A binder for this site on a YD repeat-containing protein from Pseudomonadota faces a mixed chemical problem: it must cover nonpolar side chains on strands and loops while accommodating the charged groups among them. The binder here is a nanobody, numbered sequentially along its chain. All structures and binding effects below are computed, and none is measured.

Target sequence: MSPRFFLSYTGVRLPLQLVEELPEATLRNRNTWFRAEYDAQGALIRVEKIVYGEVEMTHRYTYDSELRLQEAIVTFADEEPQIMRFSEASA

Starting nanobody: QVQLQESGGGLVQAGGSLRLSCAASGSTSGINAVGWYRQAPGKQRELVAVILLGLTNYADSVKGRFTISRDNAKNTVYLQMDSLRPEDTAVYYCNARNLPRPDGEYWGQGTQVTVSS

Here is the predicted structure of the unmutated complex.
């Protein structure tokens, strides 16, 4: 799948809700953007935050058979990955 | 459990500044998302600013005027609001999350910000 590019994200949920899609040709005029990759079903599986040409952060998402987020692996630059496993929300 | 307490709201003239604080207490080590929301009378609560897993972002209406920050040593989240406008008038709520825990979302009681013309 071809990657898609975004200016930012919104909300406080995972997977990241990426917003303000950017044409690839306009990236040369920006210092910061997000690169998104999707699987064949259209689910977001990887997000990279690019700052001055370097990957500052990566999210990797895994889904269960019902397409619910099962796991997120979040990696900042030189830090150890944070692994989050999701269960059903309860109040 | 985490308890959140906002402070720093008040009445201010348009063009002025306020700094909101959100002090967190309790089991704060797992907090990985913090944000500020606001709700004006008759409107839905909306996201203003967020730090999600170290990523900062802002609503378009406040970009360049508001700054979110976090002091981990004090377990405090700040919202610096500059160049305030009457449309910024709202109750501002602090929100914190321990993703992905089902019971890991916390809200403050809110602090009123009123911007007069």
């Amino acid at each position: 799948m071809s990657p898609r590019f975004f200016l930012s994200y919104t909300g406080v949920r995972l997977p990241l809700q990426l917003v303000e899609e950017l044409p690839e040709a306009t990236l040369r005029n920006r210092n910061t953007w997000f690169r998104a990759e999707y699987d064949a079903q259209g689910a977001l599986i990887r997000v990279e935050k690019i700052v001055y040409g370097e990957v500052e952060m990566t999210h990797r998402y895994t889904y269960d058979s019902e397409l619910r987020l099962q796991e997120a692996i979040v990696t900042f630059a030189d830090e150890e990955p944070q692994i989050m496993r999701f269960s059903e929300a309860s109040a | 459990q985490v308890q959140l307490q906002e402070s720093g709201g008040g009445l201010v003239q348009a063009g002025g500044s306020l700094r909101l604080s959100c002090a967190a207490s309790g089991s704060t080590s797992g907090i990985n998302a913090v944000g500020w929301y606001r709700q004006a009378p008759g409107k839905q609560r909306e996201l203003v600013a967020v730090i999600l897993l170290g990523l900062t972002n802002y609503a378009d209406s406040v970009k360049g005027r508001f700054t979110i920050s976090r002091d981990n040593a004090k377990n405090t989240v700040y919202l610096q609001m500059d160049s305030l406008r009457p449309e910024d008038t709202a109750v501002y709520y602090c929100n914190a999350r321990n993703l992905p825990r089902p019971d890991g979302e916390y809200w403050g009681q809110g602090t009123q910000v009123t911007v007069s013309s």

## Round 1

L52M/G54M changes CDR2, where Leu52 packs against target Tyr9 and Val12 and Gly54 makes no lasting contact. The predicted effect on binding is detrimental. No reliable pose emerges, and neither methionine can be blamed individually.

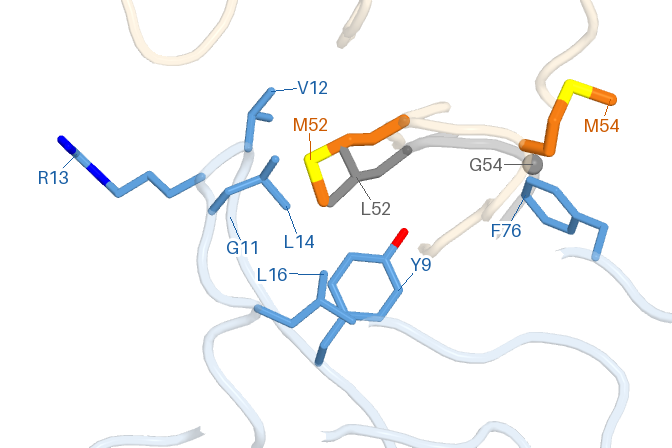
L52M/G54M near target Tyr9, Val12 and Leu14, with old side chains gray, new ones orange and target residues blue. In every panel, a dashed line is a polar contact in that particular model; the text goes by what most predictions agree on, which may be fewer bonds.

## Round 2

L55W/N57V replaces two CDR2 residues that hydrogen-bond to target Tyr9; Leu55 also packs against target Leu16, Phe34, Lys49 and Met57. If tested, it should come out behind the starting design. The pose is uncertain, perhaps because tryptophan crowds the site or valine lacks a hydrogen-bonding side chain.

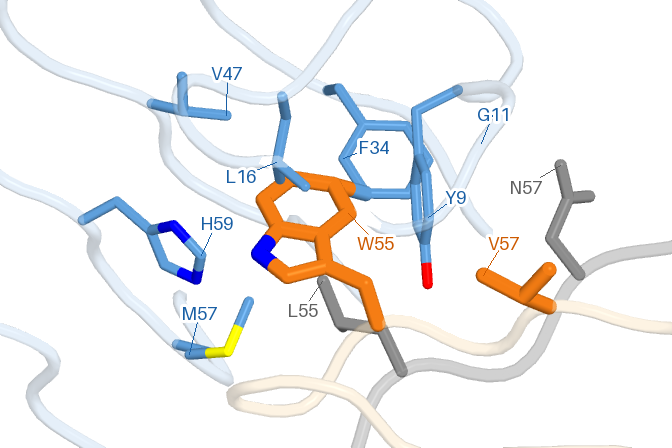
L55W/N57V near target Tyr9, Leu16 and Met57.

## Round 3

N95Q lengthens a CDR3 residue with no steady target contact. This variant is predicted to bind more strongly than the starting design and is carried forward. Gln95 also lacks steady contact, so the benefit is probably indirect: binder Leu52 shifts to target Leu14, and binder Leu53 reaches target His59.

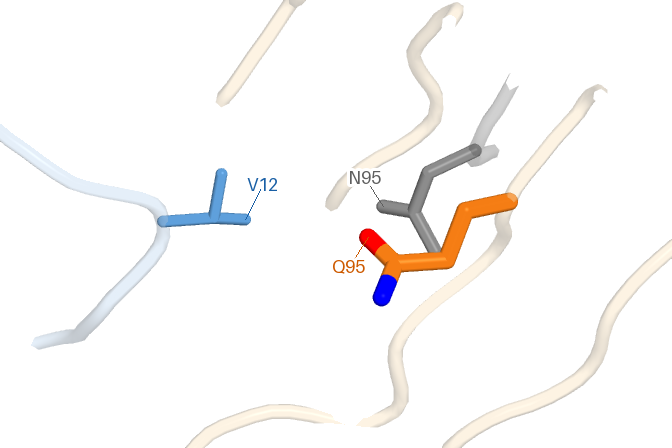
N95Q near target Val12.

## Round 4

L55E/R97L replaces Leu55, now against target Tyr9, Leu16 and Met57, and CDR3 Arg97, which grazes target Val12. The predicted effect is favorable, and both changes are kept. In a shifted pose, Glu55 forms a salt bridge with target Lys49 and a hydrogen bond to Tyr9, while Leu97 packs on Val12. Either the charge pairing or the removal of a positive charge near target Arg13 could contribute.

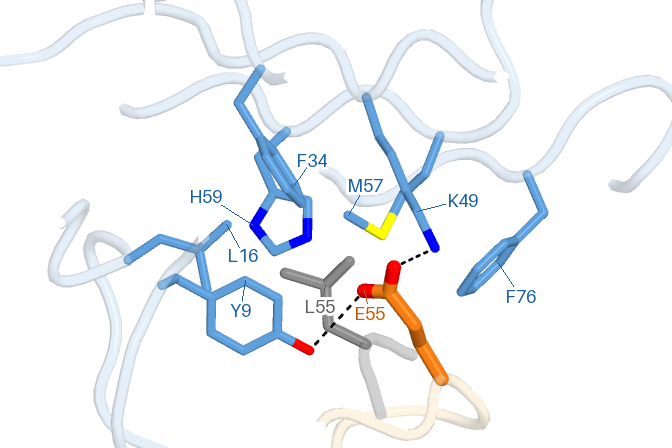
L55E near target Tyr9, Lys49 and Met57.

## Round 5

L53H/N57D alters CDR2 Leu53, which packs on target Val74 and Met84, and Asn57, which hydrogen-bonds to target Ser8 and the Tyr9 backbone. It is expected to fall far behind the best design so far. No dependable pose results. Histidine may be too polar for its patch, and aspartate lacks the amide's hydrogen-bond donor.

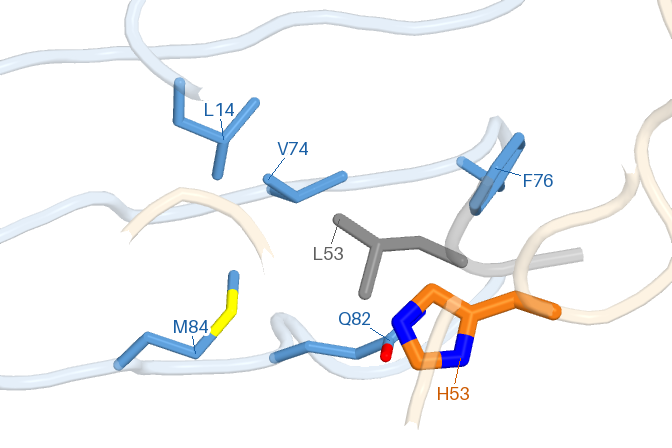
L53H, overlaid on the earlier pose, near target Val74 and Met84.

## Round 6

V34I/N57Y changes CDR1 Val34, which only brushes target Val12, and Asn57 beside target Ser8 and Tyr9. Predicted binding is much weaker than in the best design so far. The complex cannot be modelled confidently; a bulky ring may fit poorly where the small amide sat, though Ile34 could also contribute.

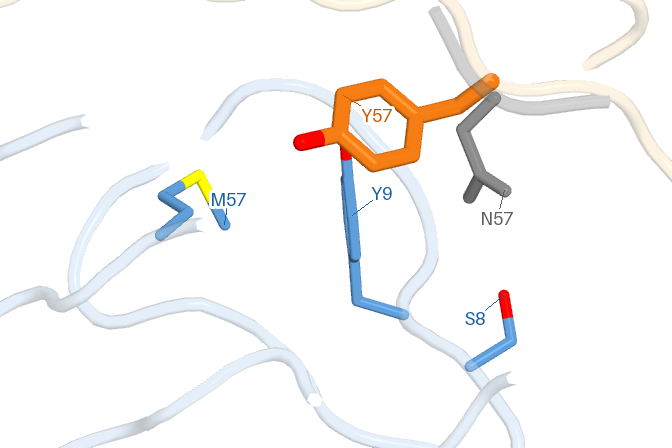
N57Y, overlaid on the earlier pose, near target Ser8 and Tyr9.

## Round 7

L53V/N57L shortens the side chain on target Val74 and Met84 and removes the amide beside target Tyr9. The predicted effect is strongly detrimental. The binder finds no convincing placement, plausibly through lost reach at position 53, lost hydrogen bonding at 57, or both.

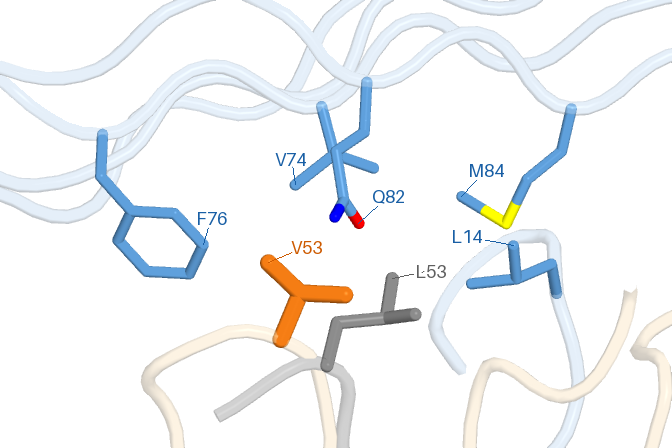
L53V near target Val74, Phe76 and Met84.

## Round 8

L52I swaps the leucine on target Val12 for its isomer. If tested, it should trail the best design so far by a wide margin. No reliable pose is found. Size and polarity are unchanged, suggesting that branching next to the backbone suits this CDR2 position poorly.

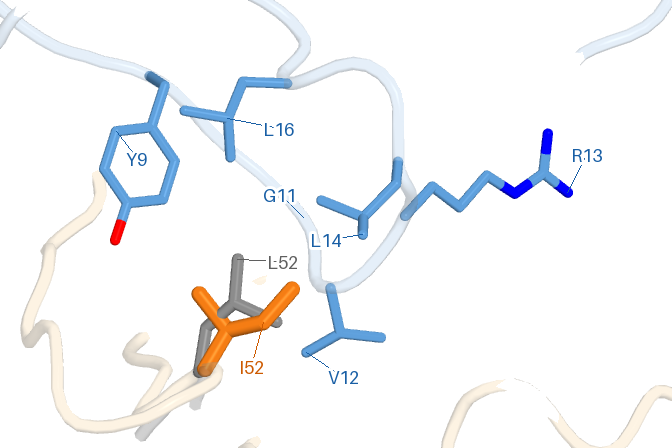
L52I near target Val12, Arg13 and Leu14.

## Round 9

G54R adds a long cationic side chain where glycine has no stable contact. Predicted binding is about as strong as in the best design so far, and the change is not kept. Arg54 packs on target Phe76 and pairs with Glu79, but binder Glu55 loses its Tyr9 hydrogen bond and Phe76 contact, possibly cancelling the gain.

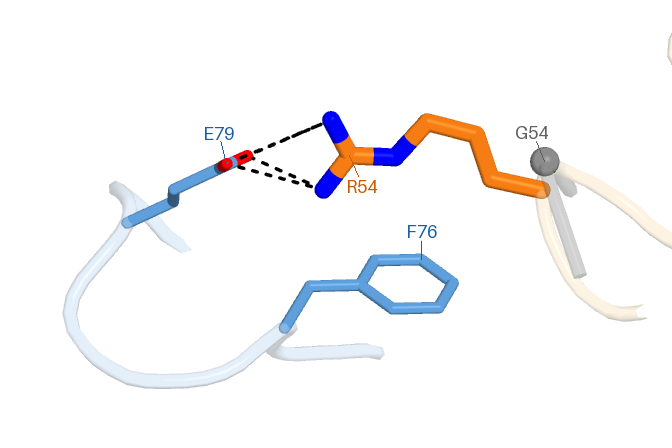
G54R near target Phe76 and Glu79.

## Round 10

N57L/L99V removes the amide bonded to target Ser8 and Tyr9 and shortens CDR3 Leu99, which rests on target Leu14. The computed effect is highly unfavorable. The pose is again uncertain. Leu57 recurs from round 7, which casts suspicion on it without clearing Val99.

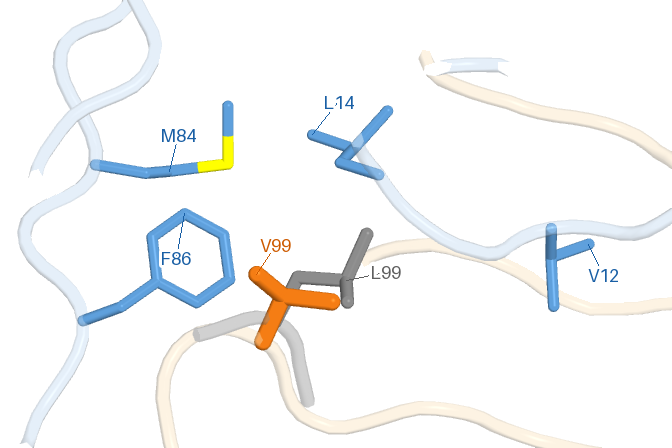
L99V, overlaid on the earlier pose, near target Leu14 and Met84.

## Round 11

G54R/Q95N replaces the noncontacting Gly54 and reverts Gln95, which lightly touches target Val12. It should come out ahead of the best design so far, and both changes are carried forward. Arg54 again meets target Phe76 and Glu79, while binder Leu97 gains target Arg13 and binder Leu99 gains target Met84. Since G54R alone is neutral, Asn95 appears to help in this background, although its lack of steady contact leaves the reason unclear.

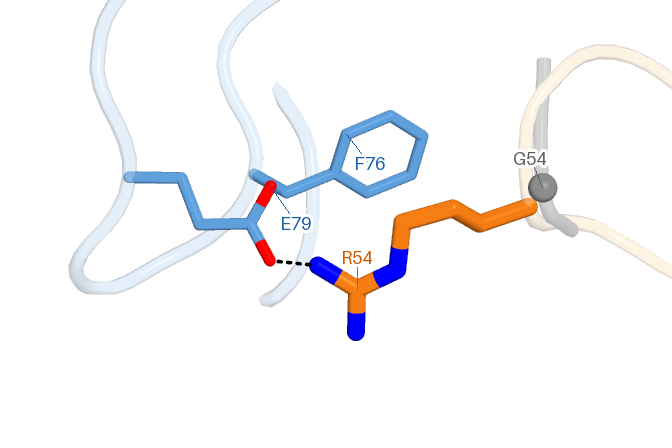
G54R near target Phe76 and Glu79.

## Round 12

P102V replaces a CDR3 proline that skims target Ser87 and Ala89. Predicted binding is weaker than in the best design so far. Val102 still grazes Ser87, so the contacts explain little; proline may help shape the loop.

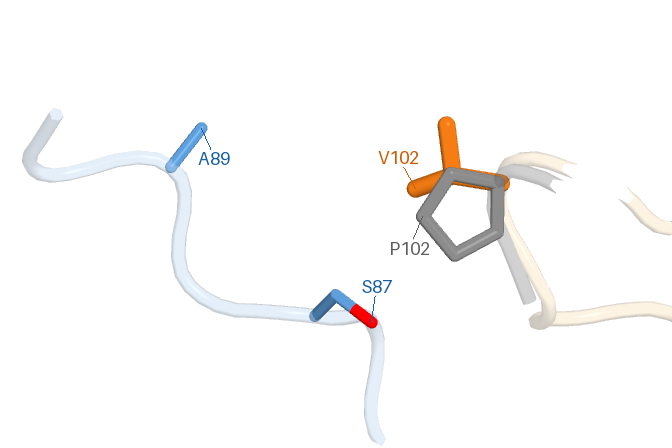
P102V near target Ser87 and Ala89.

## Round 13

R54Y/P100L replaces Arg54, on target Phe76 and Glu79, and CDR3 Pro100, on target Met84 and Phe86. The predicted effect is severely detrimental. No trustworthy pose remains. Tyrosine cannot form the salt bridge and leucine may fit poorly, but their effects are not separated.

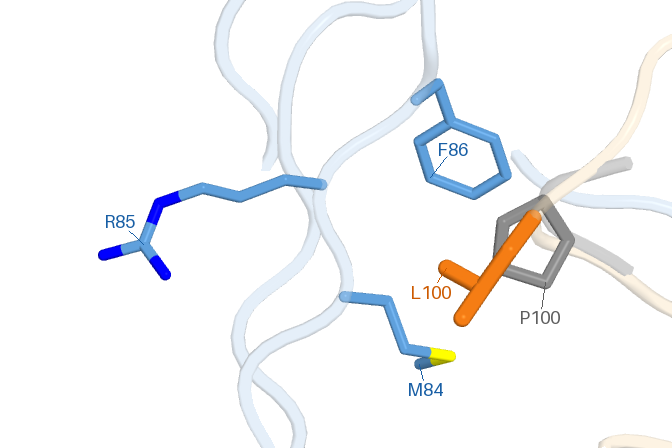
P100L near target Met84, Arg85 and Phe86.

## Round 14

N57M/L99V changes Asn57, hydrogen-bonded to target Tyr9, and Leu99, now on target Met84. If tested, it should land well behind the best design so far. The placement is unresolved, and lost polar bonding or shortened nonpolar reach could each be responsible.

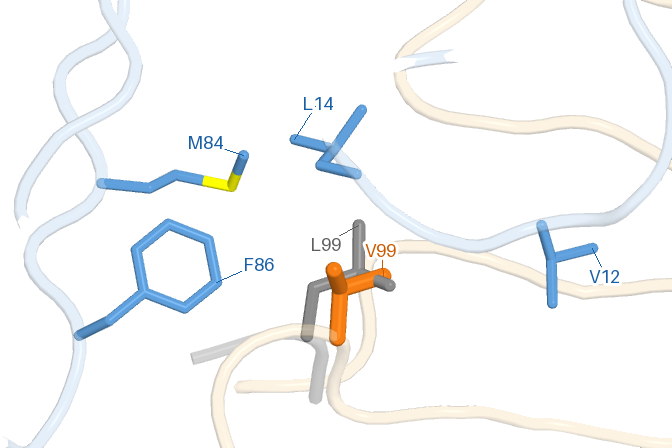
L99V near target Leu14, Met84 and Phe86.

## Round 15

L53W enlarges the residue lying on target Val74, Phe76 and Met84. Modelled binding is weaker than in the best design so far. Trp53 retains those contacts, adds target Leu14 and His59, and hydrogen-bonds to Gln82. However, binder Leu99 loses Met84, suggesting that the ring gains its contacts at CDR3's expense.

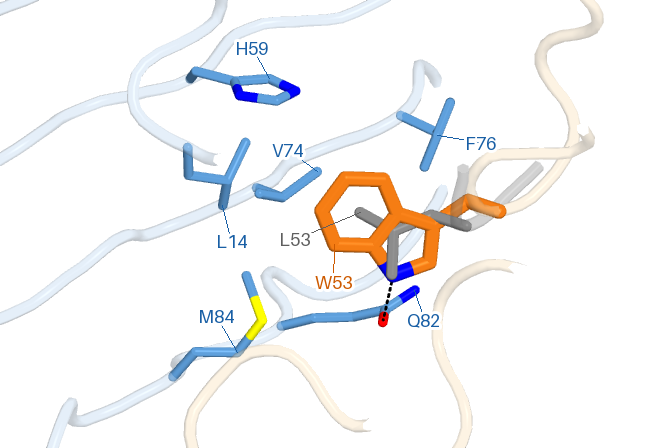
L53W near target His59, Val74, Gln82 and Met84.

## Round 16

A33S/P100V changes CDR1 Ala33, against target Val12, and Pro100, against target Met84 and Phe86. The predicted effect is favorable, and both changes are retained. Ser33 hydrogen-bonds to the Val12 backbone. Val100 packs along target Met84, Arg85 and Phe86 and bonds through its backbone to Ser87. Each change supplies a donor that was absent, a hydroxyl or a backbone NH, and either may help.

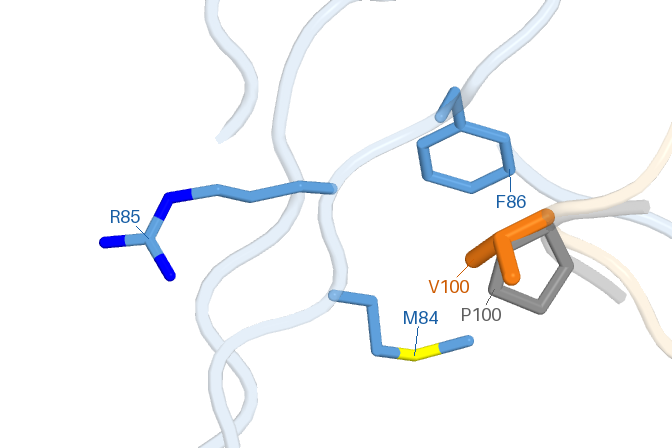
P100V near target Met84, Arg85 and Phe86.

## Round 17

L99Y/V100P replaces Leu99, on target Arg13, Leu14 and Met84, and Val100, bonded to target Ser87. It is expected to finish far behind the best design so far. Tyr99 hydrogen-bonds to the Leu14 backbone but leaves Met84, while Pro100 loses the Ser87 bonding and makes only glancing contact. Proline's missing NH probably matters, and tyrosine's bulk may also displace the loop.

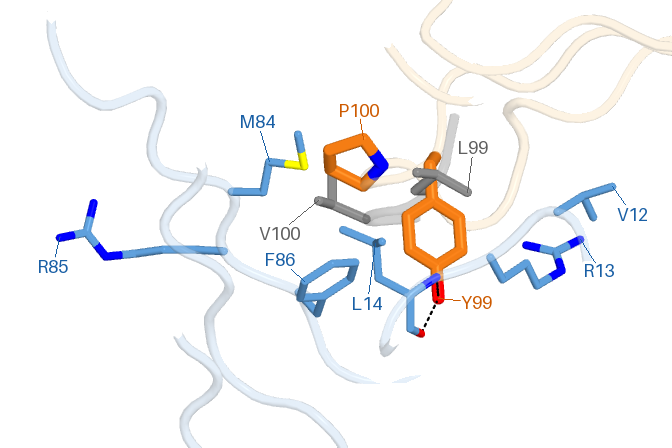
L99Y/V100P near target Arg13, Leu14, Met84 and Phe86.

## Round 18

L52I/E55Y changes Leu52, against target Val12, Arg13 and Leu14, and Glu55, paired with target Lys49. Predicted binding is much weaker than in the best design so far. Ile52 keeps the same partners and Tyr55 hydrogen-bonds to target His59, but the Lys49 salt bridge disappears, as does that between binder Glu105 and target Arg13. Lost charge pairing is a plausible cause, although L52I alone is also unfavorable in round 8.

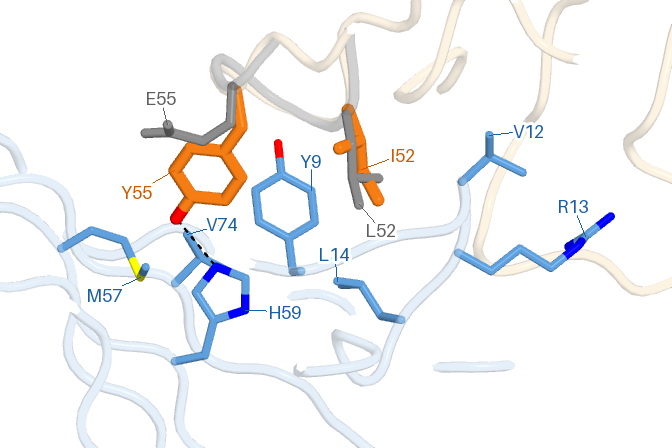
L52I/E55Y near target Tyr9, Val12, Met57 and His59.

## Final design and site preferences

The best design overall comes from round 16 and carries A33S/G54R/L55E/R97L/P100V. It is predicted to bind far better than the starting nanobody, with a confidently modelled interface.

Final sequence: QVQLQESGGGLVQAGGSLRLSCAASGSTSGINSVGWYRQAPGKQRELVAVILLRETNYADSVKGRFTISRDNAKNTVYLQMDSLRPEDTAVYYCNALNLVRPDGEYWGQGTQVTVSS

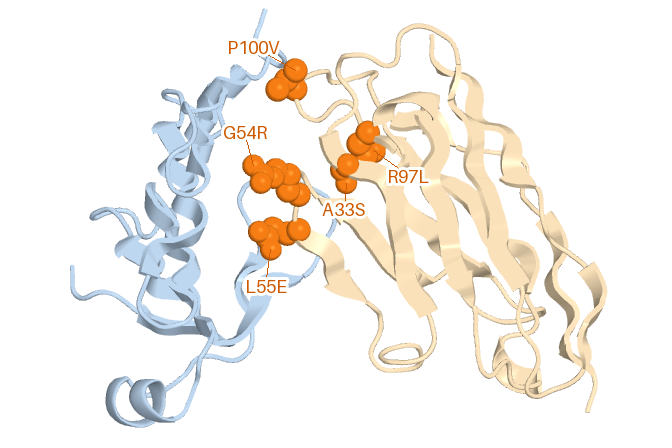
The final complex, with the target pale blue, the binder pale orange and side chains that differ from the start as orange spheres.

The predictions favor aliphatic cover for the target's Val12 to Leu14 loop and its Val74/Met84 patch, supplied by leucines at binder positions 52, 53, 97 and 99. They favor complementary charges alongside: binder Glu55 at target Lys49, Glu105 at Arg13, and Arg54 at Glu79, although the last gives no gain alone. The preferred design also offers hydrogen bonds to the target through a small hydroxyl at binder position 33 and a free backbone NH at 100.

The predictions argue against isoleucine at binder position 52, tryptophan at 53 and valine in place of Pro102. They also favor keeping binder Asn57 beside target Tyr9: every variant replacing it fares worse, though each carries a second change. Large aromatic substitutions appear only in poorer variants, even where they add contacts.